User: The target is a SnoaL-like domain-containing protein: MNQTETNQTEATRTAATTYFDAWRARDFERLRTVLAPDVDFVGVMGTATGADECIAGLRGMAESIMTDLVLQARVVEGADAMTWFDLITARTPPIPTANWSHVEDGLITRIRVTFDPRPLFGT
The starting binder is a nanobody: EVQLVESGGGLVQPGRSLTLSCAASGSIVIFDLMGWYRQAPGKQRELVAAIIALVIHYADSVKGRFTISRDNAKNSIYLQMNSLRPEDTALYYCARKGLTEKEKDYWGQGTQVTVSS

Predicted complex (target, then binder):
């Protein structure tokens, strides 16, 4: 691994770590600092284009469904971070959730999230 | 506090369509878990369709025939019921389900749908 790839991997890890720490703490000003202005978010609950929409969606999740999140694993390689976490809700068992984040110049530019939403409906 | 008022029920022949509406008196937001439930005589109330944000769930018995939708501007949810069958006969309820142990569920009074020849 050359020095450029190591520096990019560390920048990726820092952005992903900040994202989840800030989201869990409901510190959306800090969370915004690691989002690219044109970030593209695609998740189970919806999509967002741009940092304003992305923050609004993440705030909405924290204010309604998510009571906590519990990190299980993170793999970082180059510009990509995969974070496996449990989405904690008041009504369901913990929901295993995967987040892929792509980082350019220390800012997250693409986010994809997947989880099984069926427990939210009682199924 | 939220009040829910259903409308659009009635008596229809098999194969016909109905649209149910549910108007909320209080604010509903996209992260509210909203749903349609039904109860036929002698049966337990069952989930028909539910929506939260962009995620939709249908009971197997109605998939492909029923469509739930939300209109945030009108503070309403809808149930489009196509290809109605006698087995769909029930009292249909709109609900907003609580998200925590302390949040109560809100239920409408129900609207009767009867599918008969």
């Amino acid at each position: 691994m050359n020095q450029t790839e190591t520096n990019q991997t560390e920048a990726t890890r820092t952005a992903a770590t900040t994202y989840f720490d800030a989201w869990r703490a409901r510190d959306f000003e800090r969370l915004r600092t690691v989002l690219a202005p044109d970030v593209d978010f695609v998740g189970v609950m919806g999509t967002a284009t741009g940092a304003d929409e992305c923050i609004a969606g993440l705030r909405g999740m924290a204010e309604s469904i998510m009571t906590d999140l519990v990190l299980q694993a993170r793999v970082v390689e180059g510009a990509d971070a995969m974070t496996w976490f449990d989405l904690i809700t008041a009504r369901t068992p913990p929901i295993p959730t995967a987040n892929w984040s792509h980082v350019e110049d220390g800012l997250i530019t693409r986010i994809r999230v997947t989880f099984d939403p069926r427990p939210l409906f009682g199924t | 506090e939220v009040q829910l008022v259903e409308s659009g029920g009635g008596l229809v022949q098999p194969g016909r369509s109905l649209t149910l509406s549910c108007a909320a008196s209080g604010s509903i937001v996209i992260f509210d878990l909203m749903g349609w439930y039904r109860q036929a005589p002698g049966k337990q109330r069952e989930l028909v369709a539910a929506i939260i944000a962009l995620v939709i769930h249908y009971a197997d018995s109605v998939k492909g025939r029923f469509t739930i939708s939300r209109d945030n501007a009108k503070n309403s949810i809808y149930l489009q019921m196509n290809s109605l069958r006698p087995e769909d006969t029930a009292l249909y309820y709109c609900a907003r389900k609580g998200l925590t142990e302390k949040e109560k569920d809100y239920w409408g009074q129900g609207t009767q749908v009867t599918v008969s020849s």
Where do they meet?

Advisor: At a largely hydrophobic site. Binder Phe31, in CDR1, lies against target Met45 and the helix spanning Gly60 to Ile65. CDR2 covers target Met45 and Phe121, while CDR3 reaches a loop at target Arg91. Numbering is sequential along each chain, not by antibody convention. All structures and effects here are computed, with outcomes judged by interface scores rather than by experiment.

User: What do the binder mutations p.Ile52Tyr and p.Leu99His do together?

Advisor: The modelled interface deteriorates sharply. Ile52 nestles among target Met45, Ile65 and Phe121, whereas Leu99 only grazes the target. Tyrosine may crowd that patch, but the variant has no reliable pose, and neither mutation can be blamed alone.

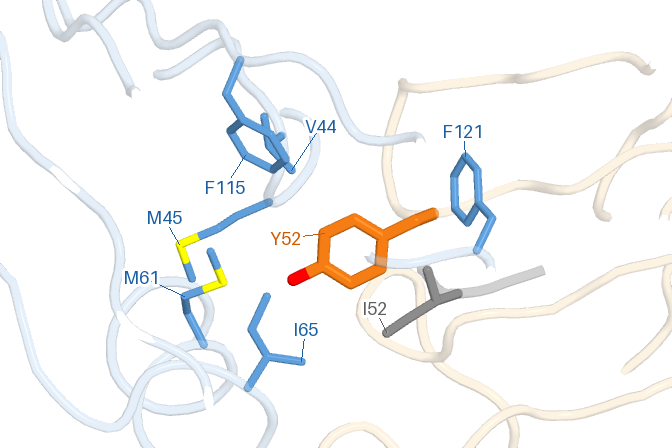
Close-up of p.Ile52Tyr, with the old side chain gray, the new one orange, and target residues, including Met45, Ile65 and Phe121, blue. Here and below, any dashes link polar atoms that lie close in one sampled model; the text follows the consensus of the predictions, so the two can differ.

User: What about p.His57Tyr?

Advisor: The score is essentially unchanged. Either ring rests against target Phe121 and Thr123, and the starting design remains the incumbent, the best so far.

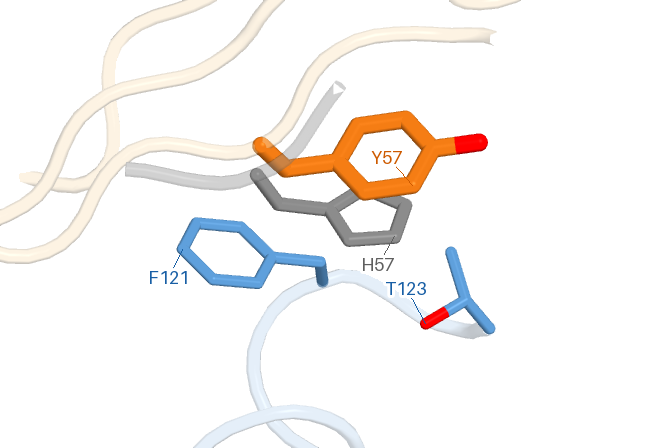
p.His57Tyr beside target Phe121 and Thr123.

User: And p.Val55Thr with p.His57Met?

Advisor: That variant is far inferior by the score. Val55 sits against target Val44, Met45, Pro117 and Phe121, where threonine's hydroxyl may be unwelcome. However, the His57 ring goes too, and no dependable pose helps separate the effects.

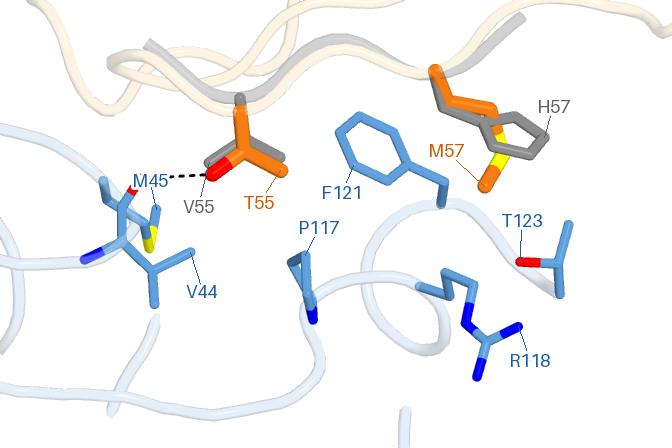
p.Val55Thr and p.His57Met near target Val44, Met45, Pro117, Phe121 and Thr123.

User: How does p.Val55Trp fare?

Advisor: The modelled interface deteriorates greatly, and the binder's placement becomes uncertain. Tryptophan is hydrophobic, but probably too bulky for valine's niche.

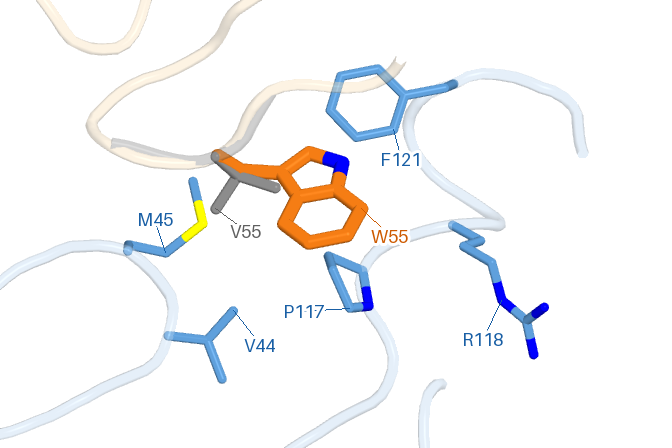
p.Val55Trp, laid onto the earlier design's pose, near target Val44, Met45, Pro117 and Phe121.

User: What of p.Ile51Leu plus p.Ile52Phe?

Advisor: By the score, it is far inferior. Ile51 only brushes target Phe121, so replacing the closely packed Ile52 with a ring is the likelier cause. That remains a guess, with paired mutations and no trustworthy pose.

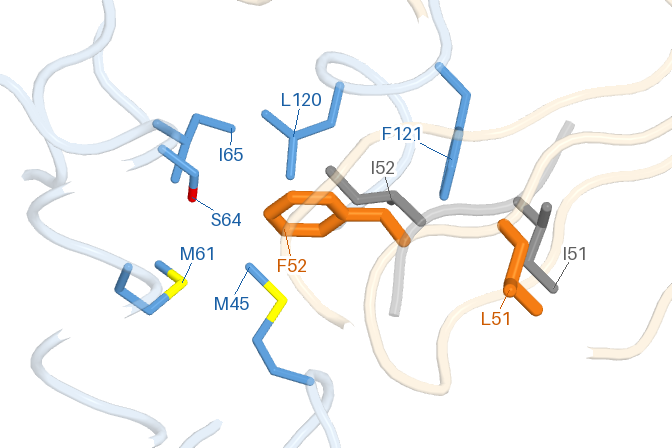
p.Ile51Leu and p.Ile52Phe near target Met45, Ile65, Leu120 and Phe121.

User: And p.Lys97Ile?

Advisor: The modelled interface improves greatly, making this variant the incumbent. Both side chains merely skim target Arg91, but nearby binder Leu99 gains a backbone hydrogen bond with target Ala90, and binder Thr100 settles on target Ser64 and Thr67. Binder Phe31 leaves Ser64. Removing a positive charge near the arginine may let CDR3 lie closer.

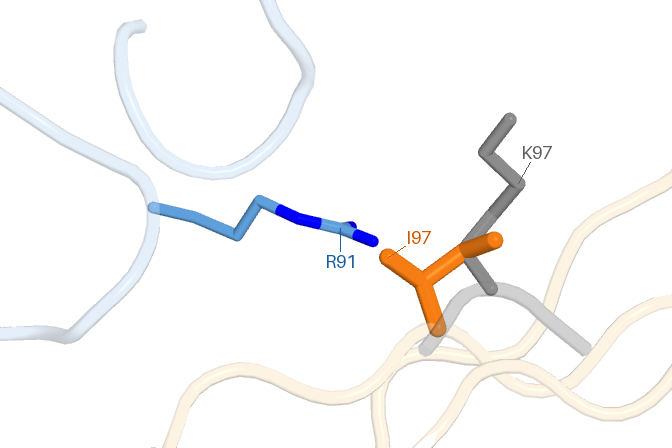
p.Lys97Ile beside target Arg91.

User: What does p.His57Tyr do on this background?

Advisor: It scores about level. Tyrosine keeps histidine's contacts, and binder Leu47 now meets target Phe121 without evident benefit. His57 stays.

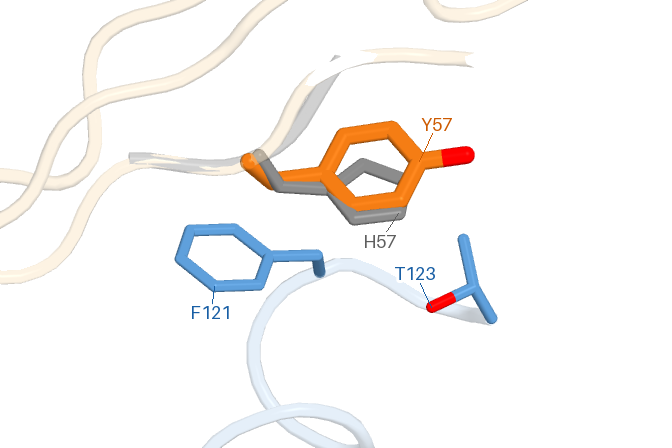
p.His57Tyr with target Phe121 and Thr123.

User: How about p.Leu54Val?

Advisor: It is superior by the score and becomes the incumbent. Valine still lies on target Met45 and Gly46, though the backbone hydrogen bond with Met45 disappears. Binder Ile52 shifts from target Ile65 to Leu120. The shorter side chain may help CDR2 settle, but the contacts do not clearly explain the gain.

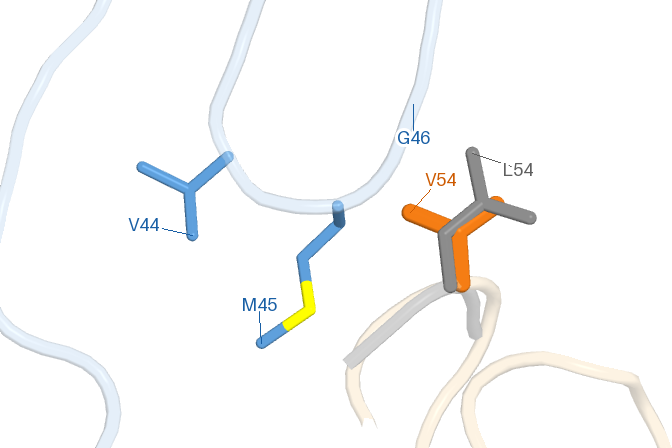
p.Leu54Val beside target Val44, Met45 and Gly46.

User: And p.Val29Ser with p.Gly98Phe?

Advisor: The modelled interface improves, and both mutations carry forward. Position 29 still grazes target Ser64, and position 98 keeps its backbone hydrogen bond to target Arg91. Binder Leu99 and Lys102 now contact target Leu120 and Ala90 respectively, and the binder's Glu101 backbone bonds to Arg91, while binder Phe31 loses target Met45. Replacing flexible glycine may steady CDR3, though neither mutation is tested alone.

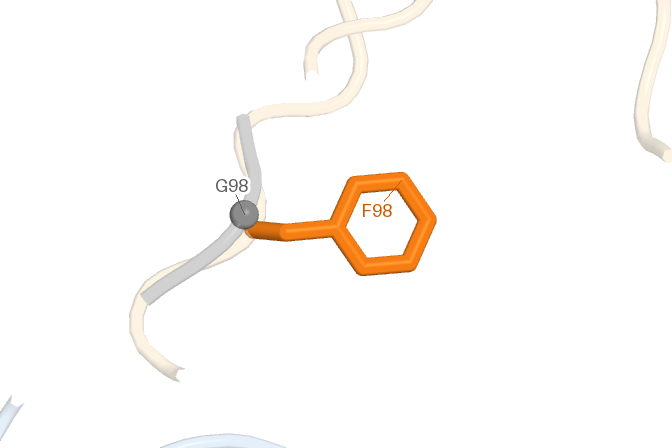
p.Gly98Phe, with no target residue close enough to be drawn.

User: What happens with p.Asp105Ala?

Advisor: The score hardly moves, so Asp105 stays. Alanine gives up the salt bridge to target Arg91 while, among other shifts, binder Ile97 moves against that arginine. The bridge appears dispensable, or its loss is compensated.

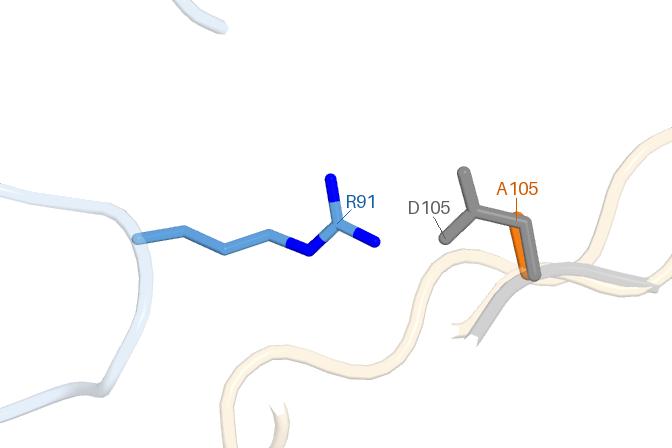
p.Asp105Ala beside target Arg91.

User: And p.Ile52Glu?

Advisor: Here the modelled interface deteriorates severely. Glutamate touches target Met45 and Ile65 but loses isoleucine's contacts with Leu120 and Phe121. Placing a charge in this greasy patch probably costs more than new backbone hydrogen bonds elsewhere repay.

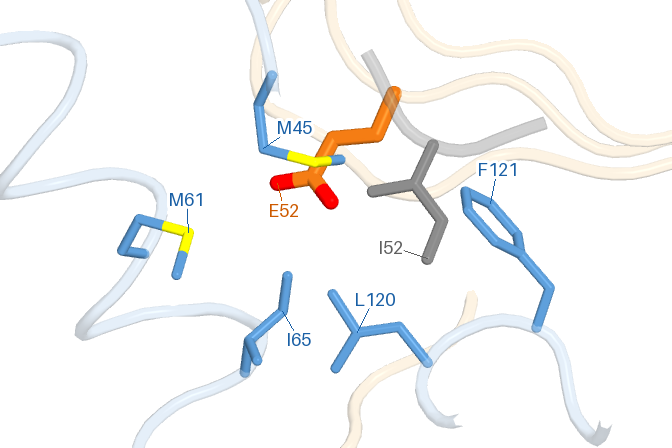
p.Ile52Glu among target Met45, Ile65, Leu120 and Phe121.

User: What does p.Ala50Tyr do?

Advisor: The variant is inferior by the score. Both residues contact target Phe121, but binder Ile52 slips from target Leu120 to Ile65. The larger ring may crowd the area, although the contacts alone do not establish that.

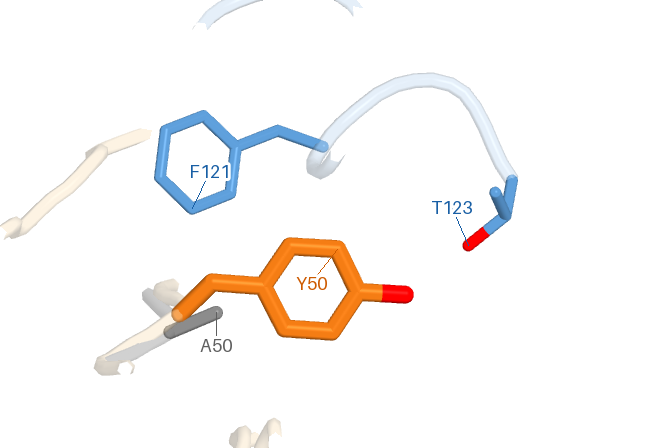
p.Ala50Tyr near target Phe121 and Thr123.

User: How do p.Phe31Glu and p.Ile97Glu fare together?

Advisor: The modelled interface deteriorates. Phe31 covers target Gly57, Gly60, Met61 and Ile65, whereas Glu31 reaches only Gly60. Glu97 forms a salt bridge with target Arg91, yet binder Phe98 and Glu101 lose their backbone bonds to it, and CDR3 gains bonds to target Glu63 and Ser64. Either mutation could be responsible.

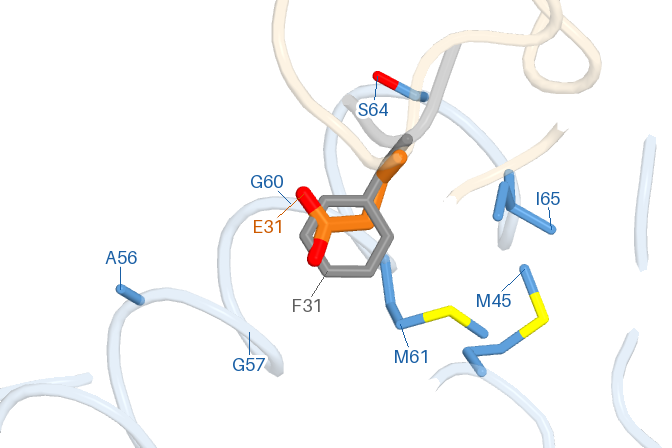
p.Phe31Glu facing target Gly57, Gly60, Met61 and Ile65.

User: And p.His57Val?

Advisor: It roughly ties with the incumbent, which stands. Valine keeps target Phe121 and drops Thr123, suggesting that the latter contact matters little.

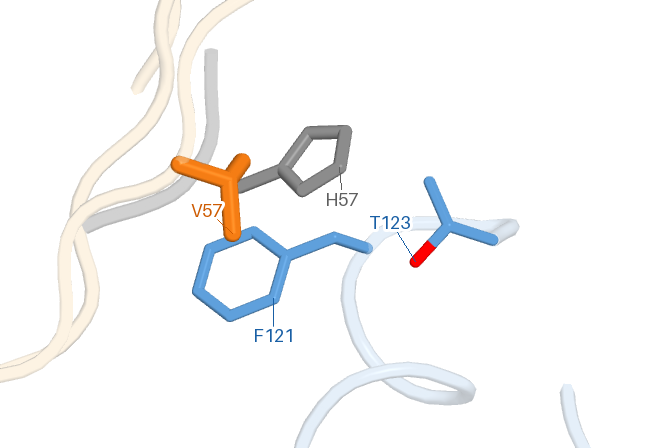
p.His57Val near target Phe121 and Thr123.

User: What about p.Val55Leu?

Advisor: There is no appreciable change in score, and Val55 is retained. Leucine meets the same target residues, though binder Ile52 and Leu99 lose target Leu120. This niche seems to accept a modestly larger aliphatic group.

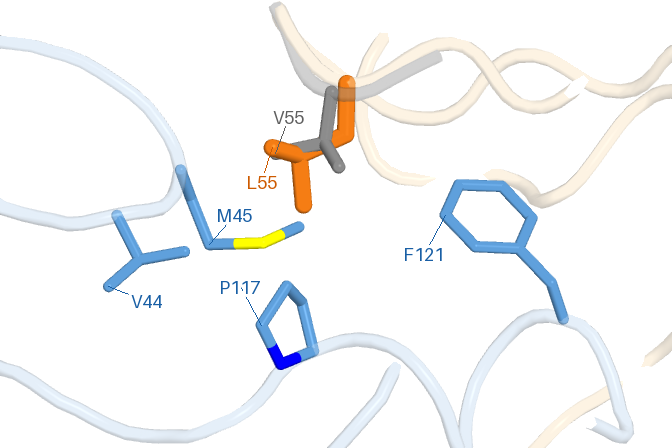
p.Val55Leu among target Val44, Met45, Pro117 and Phe121.

User: And p.Phe31Val?

Advisor: That is far inferior by the score. Of the ring's contacts on the target helix, valine keeps only Gly60, and binder Val54 loses target Gly46. Glycines leave a flat helical surface that a broad ring can cover, and valine is probably too short to span it.

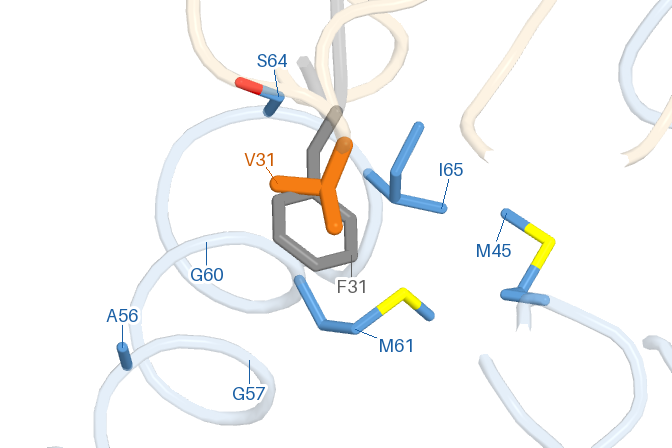
p.Phe31Val facing target Gly57, Gly60, Met61 and Ile65.

User: Which design is best overall?

Advisor: The incumbent carrying p.Val29Ser, p.Leu54Val, p.Lys97Ile and p.Gly98Phe. It is far superior to the start by the score, and its interface is predicted with confidence.

Its sequence is: EVQLVESGGGLVQPGRSLTLSCAASGSISIFDLMGWYRQAPGKQRELVAAIIAVVIHYADSVKGRFTISRDNAKNSIYLQMNSLRPEDTALYYCARIFLTEKEKDYWGQGTQVTVSS

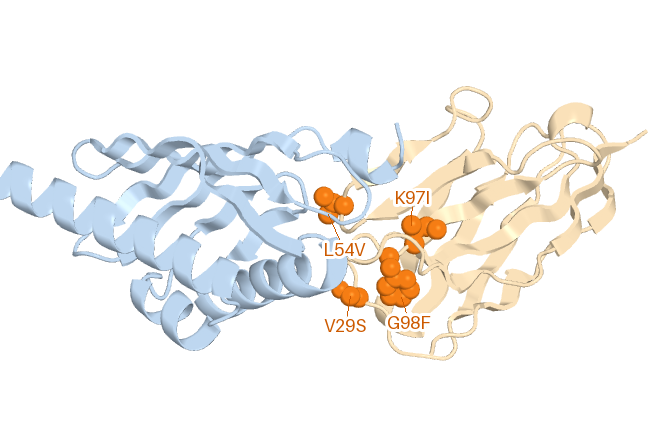
The final complex, with the target pale blue, the binder pale orange and side chains differing from the start as orange spheres.

User: What does this target want from a binder?

Advisor: The predictions favor well-fitted hydrophobic side chains: an aromatic ring at binder position 31 over the target's glycine-bearing helix, isoleucine at 52 between target Met45 and Phe121, and valine or leucine at 55. They prefer alanine to tyrosine at 50 and valine to leucine at 54, while 57 accepts histidine, tyrosine or valine.

In CDR3, they favor isoleucine over lysine at 97, with backbone hydrogen bonds to target Ala90 and Arg91. Binder Phe98 is supported only together with Ser29, and the salt bridge from 105 appears optional. They argue against charge at 52, tryptophan at 55 and a small residue at 31. On the weaker evidence of paired mutations, they also discourage rings at 52, threonine at 55 and glutamate at 31.